The target is a cyclophilin-like domain-containing protein.

Target sequence: MKLTINGNEFQCTLENNDTAKALLDKLPLTITMNELNGNEKYYNFKERFPTKSQRMSKIYEGEIMLYQNNCLVLFYETFNSGYSYTKIGKISNTENLKAAVGSDDVTVTISK

Starting nanobody, numbered sequentially along the chain: EVQLVESGGGLVQAGGSLRLSCVASGIIVSKRAMAWYRQPPGNERDWVATIKYGIAEYADSVKGRFTVSRDNAKNTLYLQMNSLEPEDTATYYCWDGGTDIWGQGTLVTVSS

The two are predicted to dock like this:
């Protein structure tokens, strides 16, 4: 899976789970992801995804997760968390990820 | 500099209602994970409600009675408190999770 953000391409390794498979079935996507907290971007789908939520004590830059059953989250900072997510995947090389996503809402193209 | 200023506390009879306000500066409320906490007299600070990704979550003790909302034009987070009980007596704090900044608190006293 590949993310294209402001002309930068990021390769993603996916989890072998139903949530990641459900996301793949929706590709290609072009979505505007909303900024939160200076460390993550999110997008709320109208449809529900399969979930297997786990409490995360730490989040790593480049991780891609689902919050509850419809909120896709891309993390672009490493920080401590107390929230529960379903793992989807992670960006293999996070070099330039922060610069590519910027500090505001951002358009992300997701493709196979 | 991030500042959070709570207001709207006061004395109210059991069964009554109050709306608390948290006016923010140095952040944009709609782009933050934010929370309400309360500290009953002589007790530890307890979680009340969180808003993250546009999704509100509540402590079991306040579900159905309390509602979090935002006014983006005023950069303000609200806590609507209905069906107040003496056990809701506490100092209520607004919290920005991204910076770990607290407001000064606003006192709510619920008389029987």
């Amino acid at each position: 899976m590949k993310l294209t953000i402001n002309g930068n391409e990021f390769q993603c390794t996916l989890e072998n789970n139903d949530t990641a498979k459900a996301l793949l079935d929706k590709l290609p996507l072009t979505i505007t992801m909303n900024e939160l907290n200076g460390n993550e971007k999110y997008y709320n789908f109208k449809e529900r995804f399969p979930t297997k939520s786990q409490r995360m004590s730490k989040i790593y830059e480049g991780e891609i997760m689902l919050y509850q059953n419809n909120c896709l989250v891309l993390f672009y900072e490493t920080f401590n968390s107390g929230y529960s997510y379903t793992k989807i995947g992670k960006i293999s090389n996070t070099e330039n990820l922060k610069a590519a996503v910027g500090s505001d809402d951002v358009t992300v193209t997701i493709s196979k | 500099e991030v500042q959070l200023v709570e207001s709207g506390g006061g004395l109210v009879q059991a069964g009554g209602s109050l709306r608390l306000s948290c006016v923010a500066s140095g952040i944009i409320v709609s782009k933050r994970a934010m929370a309400w906490y309360r500290q009953p007299p002589g007790n530890e600070r307890d979680w009340v409600a969180t808003i993250k990704y546009g999704i509100a979550e509540y402590a079991d003790s306040v579900k159905g009675r309390f509602t979090v909302s935002r006014d983006n034009a005023k950069n303000t987070l609200y806590l609507q408190m209905n069906s107040l009980e003496p056990e809701d007596t506490a100092t209520y704090y607004c919290w920005d999770g991204g910076t770990d900044i607290w407001g000064q608190g606003t006192l709510v006293t619920v008389s029987s």

Every structure and binding effect here is computed, and none is measured.

## Step 1: K31R, Y53F and G98L

The binder's Lys31 forms a salt bridge with target Asp104 and a backbone hydrogen bond with Asn37, which binder Gly98 grazes. Its Tyr53 nestles among the target's Leu36, Tyr42, Tyr67, Cys71 and Val73, packs against and hydrogen-bonds to Glu40 and Tyr85, and bonds to Asn44 through its backbone.

Tighter or looser binding after K31R, Y53F and G98L? Looser, the prediction says, with no reliable pose. Losing the tyrosine hydroxyl may matter, but the swaps cannot be separated.

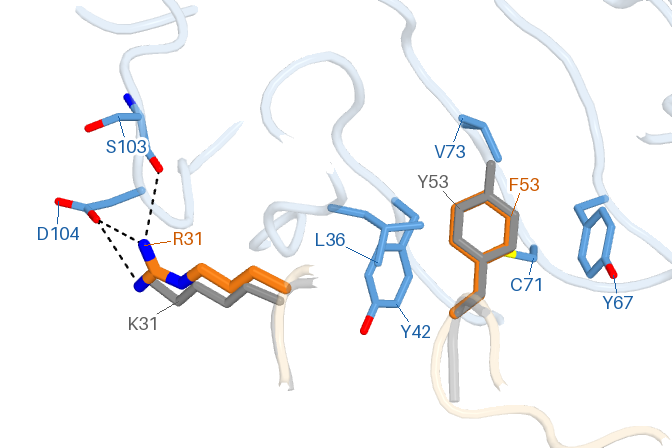
Y53F and K31R near target Tyr42, Tyr67 and Asp104, with old side chains gray, new ones orange and target residues blue. Each close-up shows one of several predicted models, with close polar atoms joined by dashes; only those that persist from model to model count as bonds in the text.

## Step 2: S30R

The binder's Ser30, in CDR1, has no lasting target contact. What should we expect from S30R?

Binding likely improves. Arg30 forms a salt bridge with target Asp105, suggesting that this acidic loop welcomes another positive charge. This becomes the reference, our best design so far.

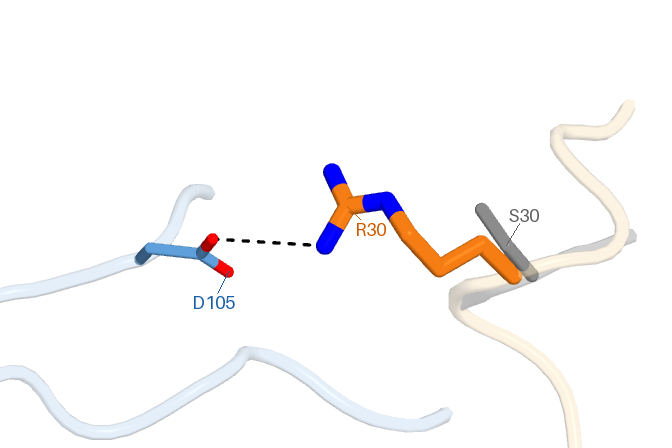
S30R beside target Asp105.

## Step 3: R30K and Y53Q

Binder Arg30 pairs with target Asp105, and Tyr53 fills its pocket. What verdict do R30K and Y53Q earn?

Very unfavourable: predicted binding drops sharply, and no dependable pose emerges. Lysine keeps the charge while glutamine gives up the ring, so position 53 is the likelier, though unproven, cause.

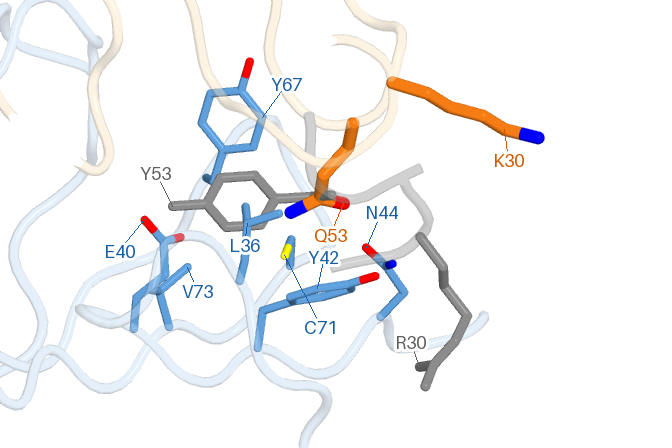
Y53Q and R30K, with target Glu40, Tyr42 and Tyr67.

## Step 4: R30L, R32K and A33V

Alongside Arg30's bridge to target Asp105, the binder's Arg32 rests on target Asn37, and Ala33 bonds to that asparagine through its backbone. Do R30L, R32K and A33V make a stronger or weaker binder?

Much weaker in the model, with no trustworthy placement. Leucine cannot form the salt bridge, and branched valine may crowd Asn37.

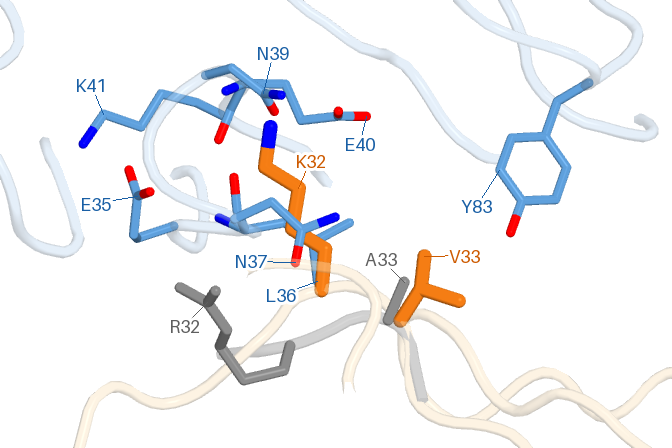
R32K and A33V, laid onto the earlier design's pose, near target Leu36 and Asn37.

## Step 5: R32S

Binder Arg32 leans on target Asn37. Tighter or looser with R32S alone?

Neither, really: predicted binding holds level. Ser32 only brushes the target's Leu36 and Asn37, so the long arginine apparently contributes little. The reference keeps Arg32.

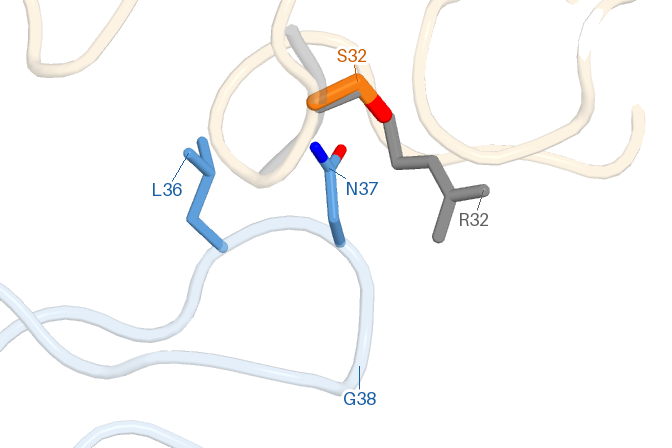
R32S near target Leu36, Asn37 and Gly38.

## Step 6: A33S, T50L and Y53W

Binder Ala33 bonds to target Asn37, Thr50 skims target Tyr83, and Tyr53 occupies the pocket. How should A33S, T50L and Y53W compare with the reference?

Binding is likely impaired. Ser33 adds a hydrogen bond to Asn37 and Leu50 still skims Tyr83. Trp53 reaches Tyr83 but loses Glu40, Val73 and the Tyr85 hydrogen bond, while binder Lys52 loses its own Tyr85 bond and Ile55 and Glu57 release target Gln68. The larger ring may unseat CDR2.

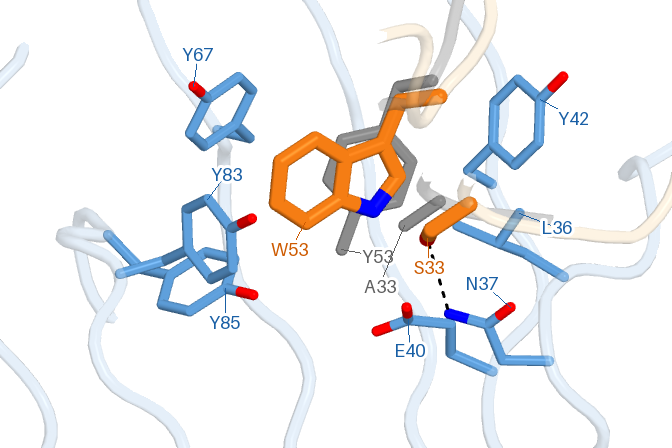
Y53W and A33S, with target Asn37, Glu40 and Tyr85.

## Step 7: K52I and G98A

Binder Lys52 lies against the target's Leu36 and Tyr83 and hydrogen-bonds to Tyr85, while Gly98 hardly meets Asn37. What is the verdict on K52I and G98A?

Very favourable: predicted binding rises greatly. Ile52 gives up the hydrogen bond but packs against Tyr67 as well as Leu36 and Tyr83, and Ala98 settles onto Asn37. Better nonpolar packing plausibly explains the gain, though neither swap can claim it alone. Both join the reference.

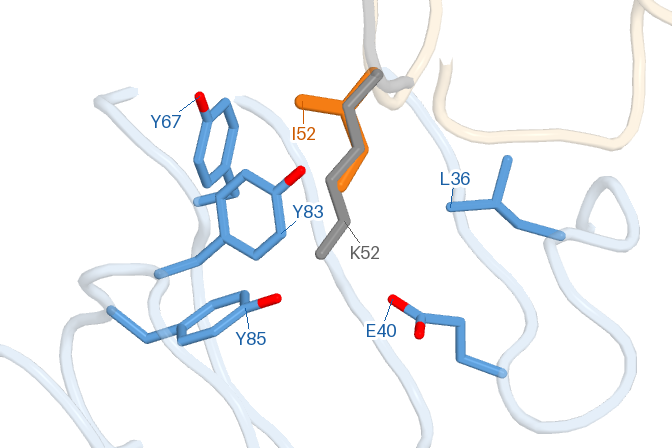
K52I among target Leu36, Tyr67 and Tyr83.

## Step 8: Y53L

The binder's Tyr53 both packs and hydrogen-bonds in its pocket. Is Y53L stronger or weaker?

Far weaker, by prediction, and without a convincing pose. Leucine is hydrophobic but shorter, and cannot hydrogen-bond to the target's Glu40 or Tyr85. Greasiness alone seems insufficient.

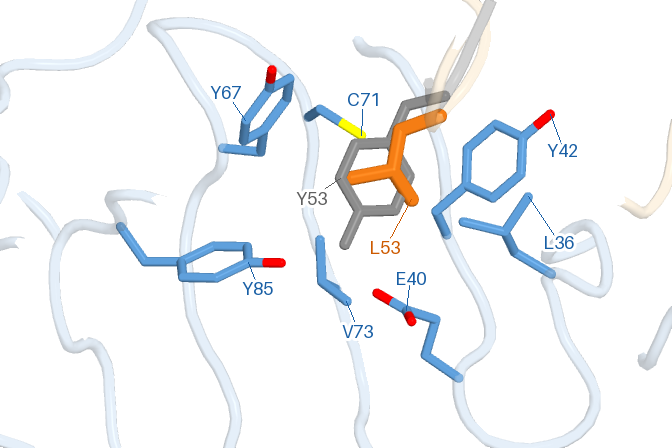
Y53L, with target Glu40, Tyr67 and Tyr85.

## Step 9: R32V, T50S and Y53K

Binder Arg32 now just grazes target Leu36 and Asn37, Thr50 grazes Tyr83, and Tyr53 bonds to Glu40 and Tyr85. Tighter or looser after R32V, T50S and Y53K?

Much looser in the model. Val32 remains peripheral and Ser50 loses contact. Lys53 forms a salt bridge with Glu40 and keeps the Tyr85 bond, and Arg30 gains a bridge to target Asp104, but both Lys53 and Ile52 lose Leu36. Charge pairing apparently cannot replace that packing.

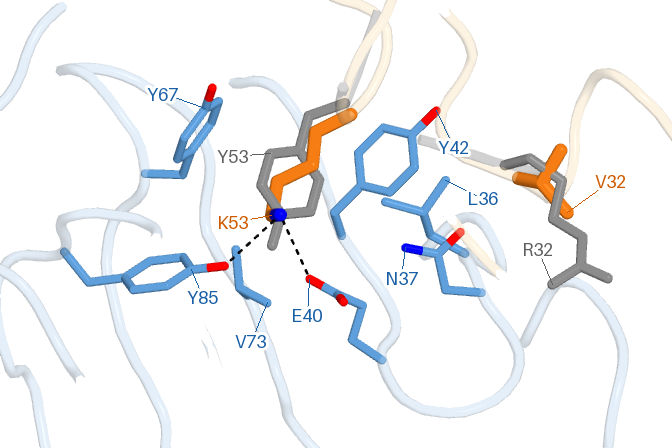
Y53K and R32V, with target Leu36, Asn37 and Glu40.

## Step 10: R30S and A98G

Binder Arg30 bridges to target Asp105, and Ala98 rests on target Asn37. What should restoring the starting residues, with R30S and A98G, do?

Binding is likely much impaired. Ser30 loses the bridge and Gly98 scarcely reaches Asn37. Ile52 is still present, so it seems unable to sustain the gains by itself.

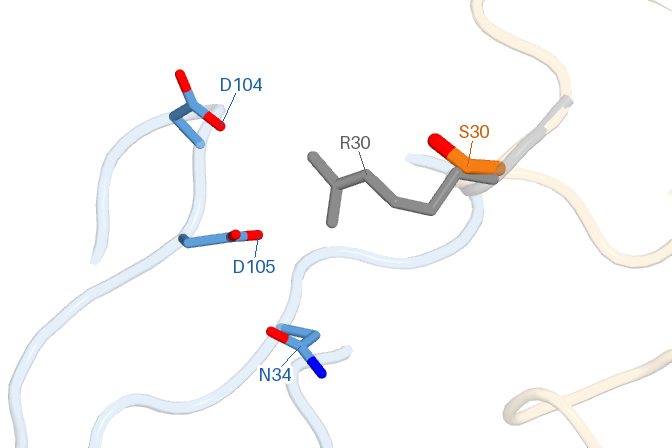
R30S near target Asp104 and Asp105.

## Step 11: Y53S

Binder Tyr53 offers the target's pocket a hydroxyl on a ring. What verdict does Y53S get?

Very unfavourable: computed binding plunges, and the pose becomes uncertain. Serine has a hydroxyl too, but is presumably too short to fill the space or reach target Glu40 and Tyr85.

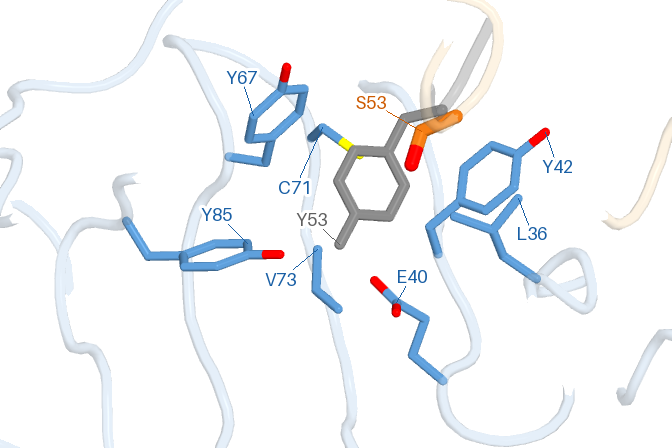
Y53S, with target Glu40, Tyr42 and Tyr85.

## Step 12: T50L and Y53M

Binder Thr50 lightly touches target Tyr83, and Tyr53 sits in the pocket. Stronger or weaker with T50L and Y53M?

Far weaker, as modelled. Leu50 touches just as lightly. Met53 keeps much of the packing but loses the target's Glu40 and Tyr85, and a new bridge from binder Arg30 to target Asp104 does not compensate. The pocket's polar partners probably need satisfying too.

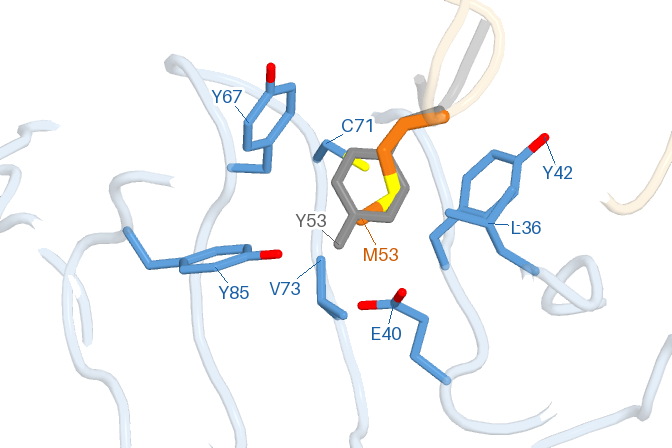
Y53M, with target Leu36, Glu40 and Tyr85.

## Step 13: R30A and I52D

Binder Arg30 pairs with target Asp105, and Ile52 contacts the target's Leu36, Tyr67 and Tyr83. Tighter or looser after R30A and I52D?

Predicted binding is much looser. Ala30 loses the bridge, and Asp52 keeps only Tyr83, now with a hydrogen bond. Binder Tyr53 trades packing on Tyr85 for Tyr83, and Ile55 leaves Tyr67. A carboxylate probably suits this nonpolar patch poorly, though the lost bridge may share the blame.

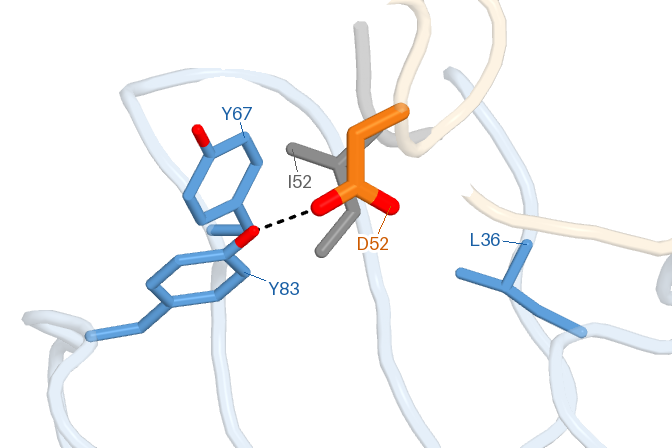
I52D among target Leu36, Tyr67 and Tyr83.

## Step 14: K31W and I52V

Binder Lys31 lies along target Glu35, bridges to Asp104 and bonds to Asn37's backbone, while Ile52 covers Leu36, Tyr67 and Tyr83. What should we expect from K31W and I52V?

Binding is likely far poorer. Trp31 keeps the backbone bond and packs against Glu35 and Asp104 without pairing charges, and the shorter Val52 reaches only Tyr83. Either loss could be responsible.

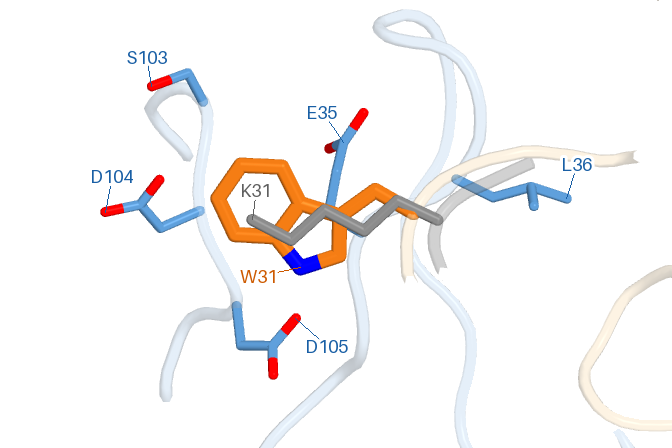
K31W near target Glu35 and Asp104.

## Step 15: Y53R

Binder Tyr53 packs against target Leu36 and bonds to Glu40 and Tyr85, among its other contacts. What is the verdict on Y53R?

Unfavourable: predicted binding goes down, though less than with leucine or serine. Arg53 forms a salt bridge with Glu40 and keeps most contacts, but not Leu36. Its flat, hydrogen-bonding tip may partly imitate tyrosine.

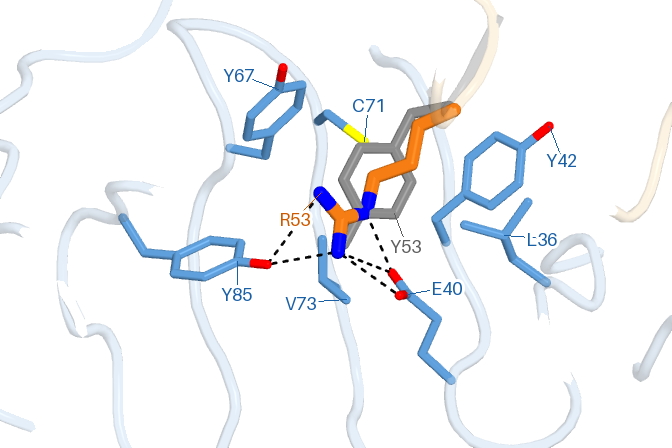
Y53R, with target Leu36, Glu40 and Tyr85.

## Step 16: R32H and A33P

Binder Arg32 brushes target Leu36 and Asn37, and Ala33's backbone bonds to Asn37. Stronger or weaker with R32H and A33P?

Weaker, by prediction. His32 brushes only Leu36. Pro33 packs against both but loses the hydrogen bond, and binder Ala98 slips off Asn37. Proline's missing backbone NH is a plausible cause.

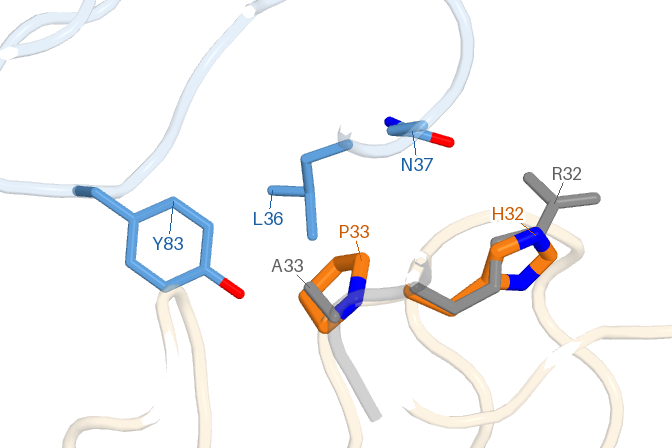
A33P and R32H near target Leu36 and Asn37.

## Step 17: M34L, A56L and G97Y

The binder's Met34, Ala56 and Gly97 make no persistent target contact. Tighter or looser after M34L, A56L and G97Y?

Tighter, the model says. Tyr97, in CDR3, packs against target Tyr83 and hydrogen-bonds to the backbone of Gly82, while neither leucine engages the target. Tyr97 is the likeliest contributor, though the leucines could help indirectly. All three enter the reference.

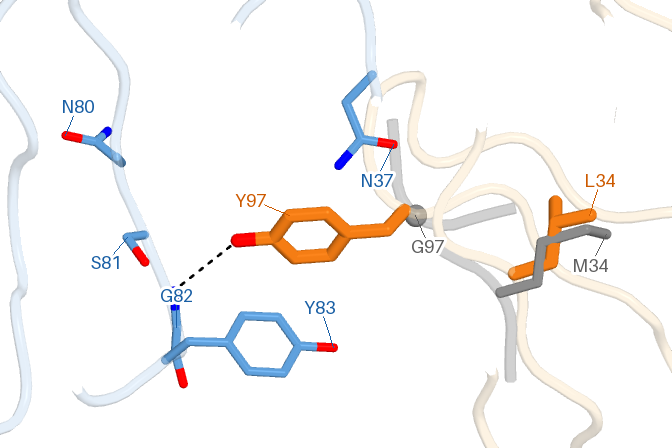
G97Y and M34L, with target Gly82 and Tyr83.

## Step 18: I52W

Binder Ile52 fits among the target's Leu36, Tyr67 and Tyr83. How should I52W fare?

Binding is likely impaired. Trp52 keeps both tyrosines but loses Leu36, and binder Tyr97 loses its bond to target Gly82. The bulky ring may displace its neighbours, so Ile52 stays.

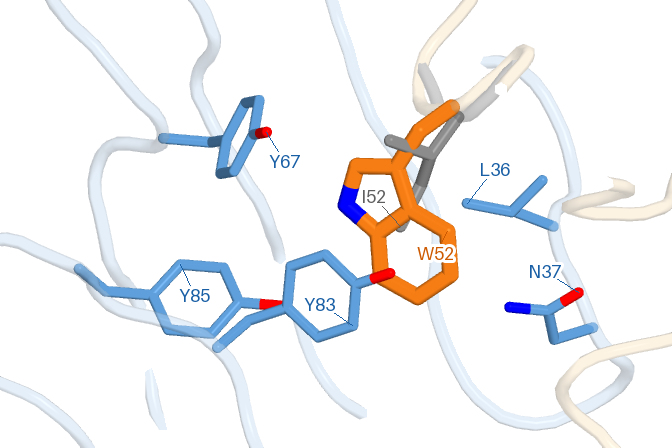
I52W among target Leu36, Tyr67 and Tyr83.

## What this target wants

The best design comes from step 17 and carries S30R, M34L, K52I, A56L, G97Y and G98A. It is predicted to bind far better than the starting nanobody, with a confidently modelled interface.

Final sequence: EVQLVESGGGLVQAGGSLRLSCVASGIIVRKRALAWYRQPPGNERDWVATIIYGILEYADSVKGRFTVSRDNAKNTLYLQMNSLEPEDTATYYCWDYATDIWGQGTLVTVSS

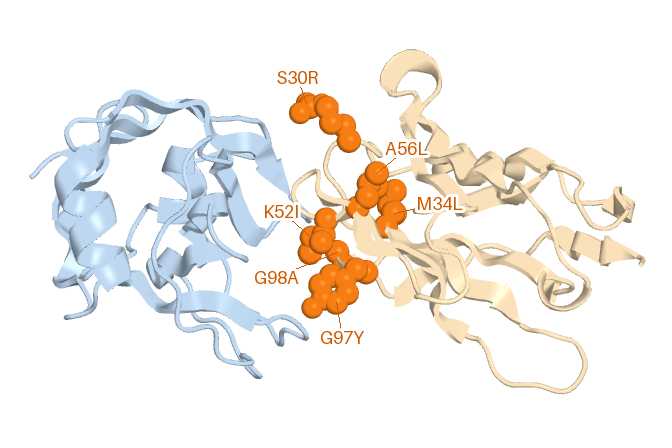
The final complex, with the target pale blue, the binder pale orange and side chains that differ from the start as orange spheres.

The predictions favor tyrosine at binder position 53, where it combines ring packing with hydrogen bonds to target Glu40 and Tyr85. Every variant replacing it fares worse. Next door, they favor a medium-sized hydrophobic Ile52 that reaches the target's Leu36, Tyr67 and Tyr83.

Around that core, they favor positive charges at binder positions 30 and 31, facing target Asp105 and Asp104, and alanines at 33 and 98 against target Asn37. Binder Tyr97 appears to extend the interface to the target's Gly82 and Tyr83, while position 32 tolerates serine.

The models argue against replacing the binder's Tyr53 or putting tryptophan at 52. Less certainly, since those swaps came with others, they discourage aspartate or valine at 52, proline at 33 and stripping the charge from 30 or 31.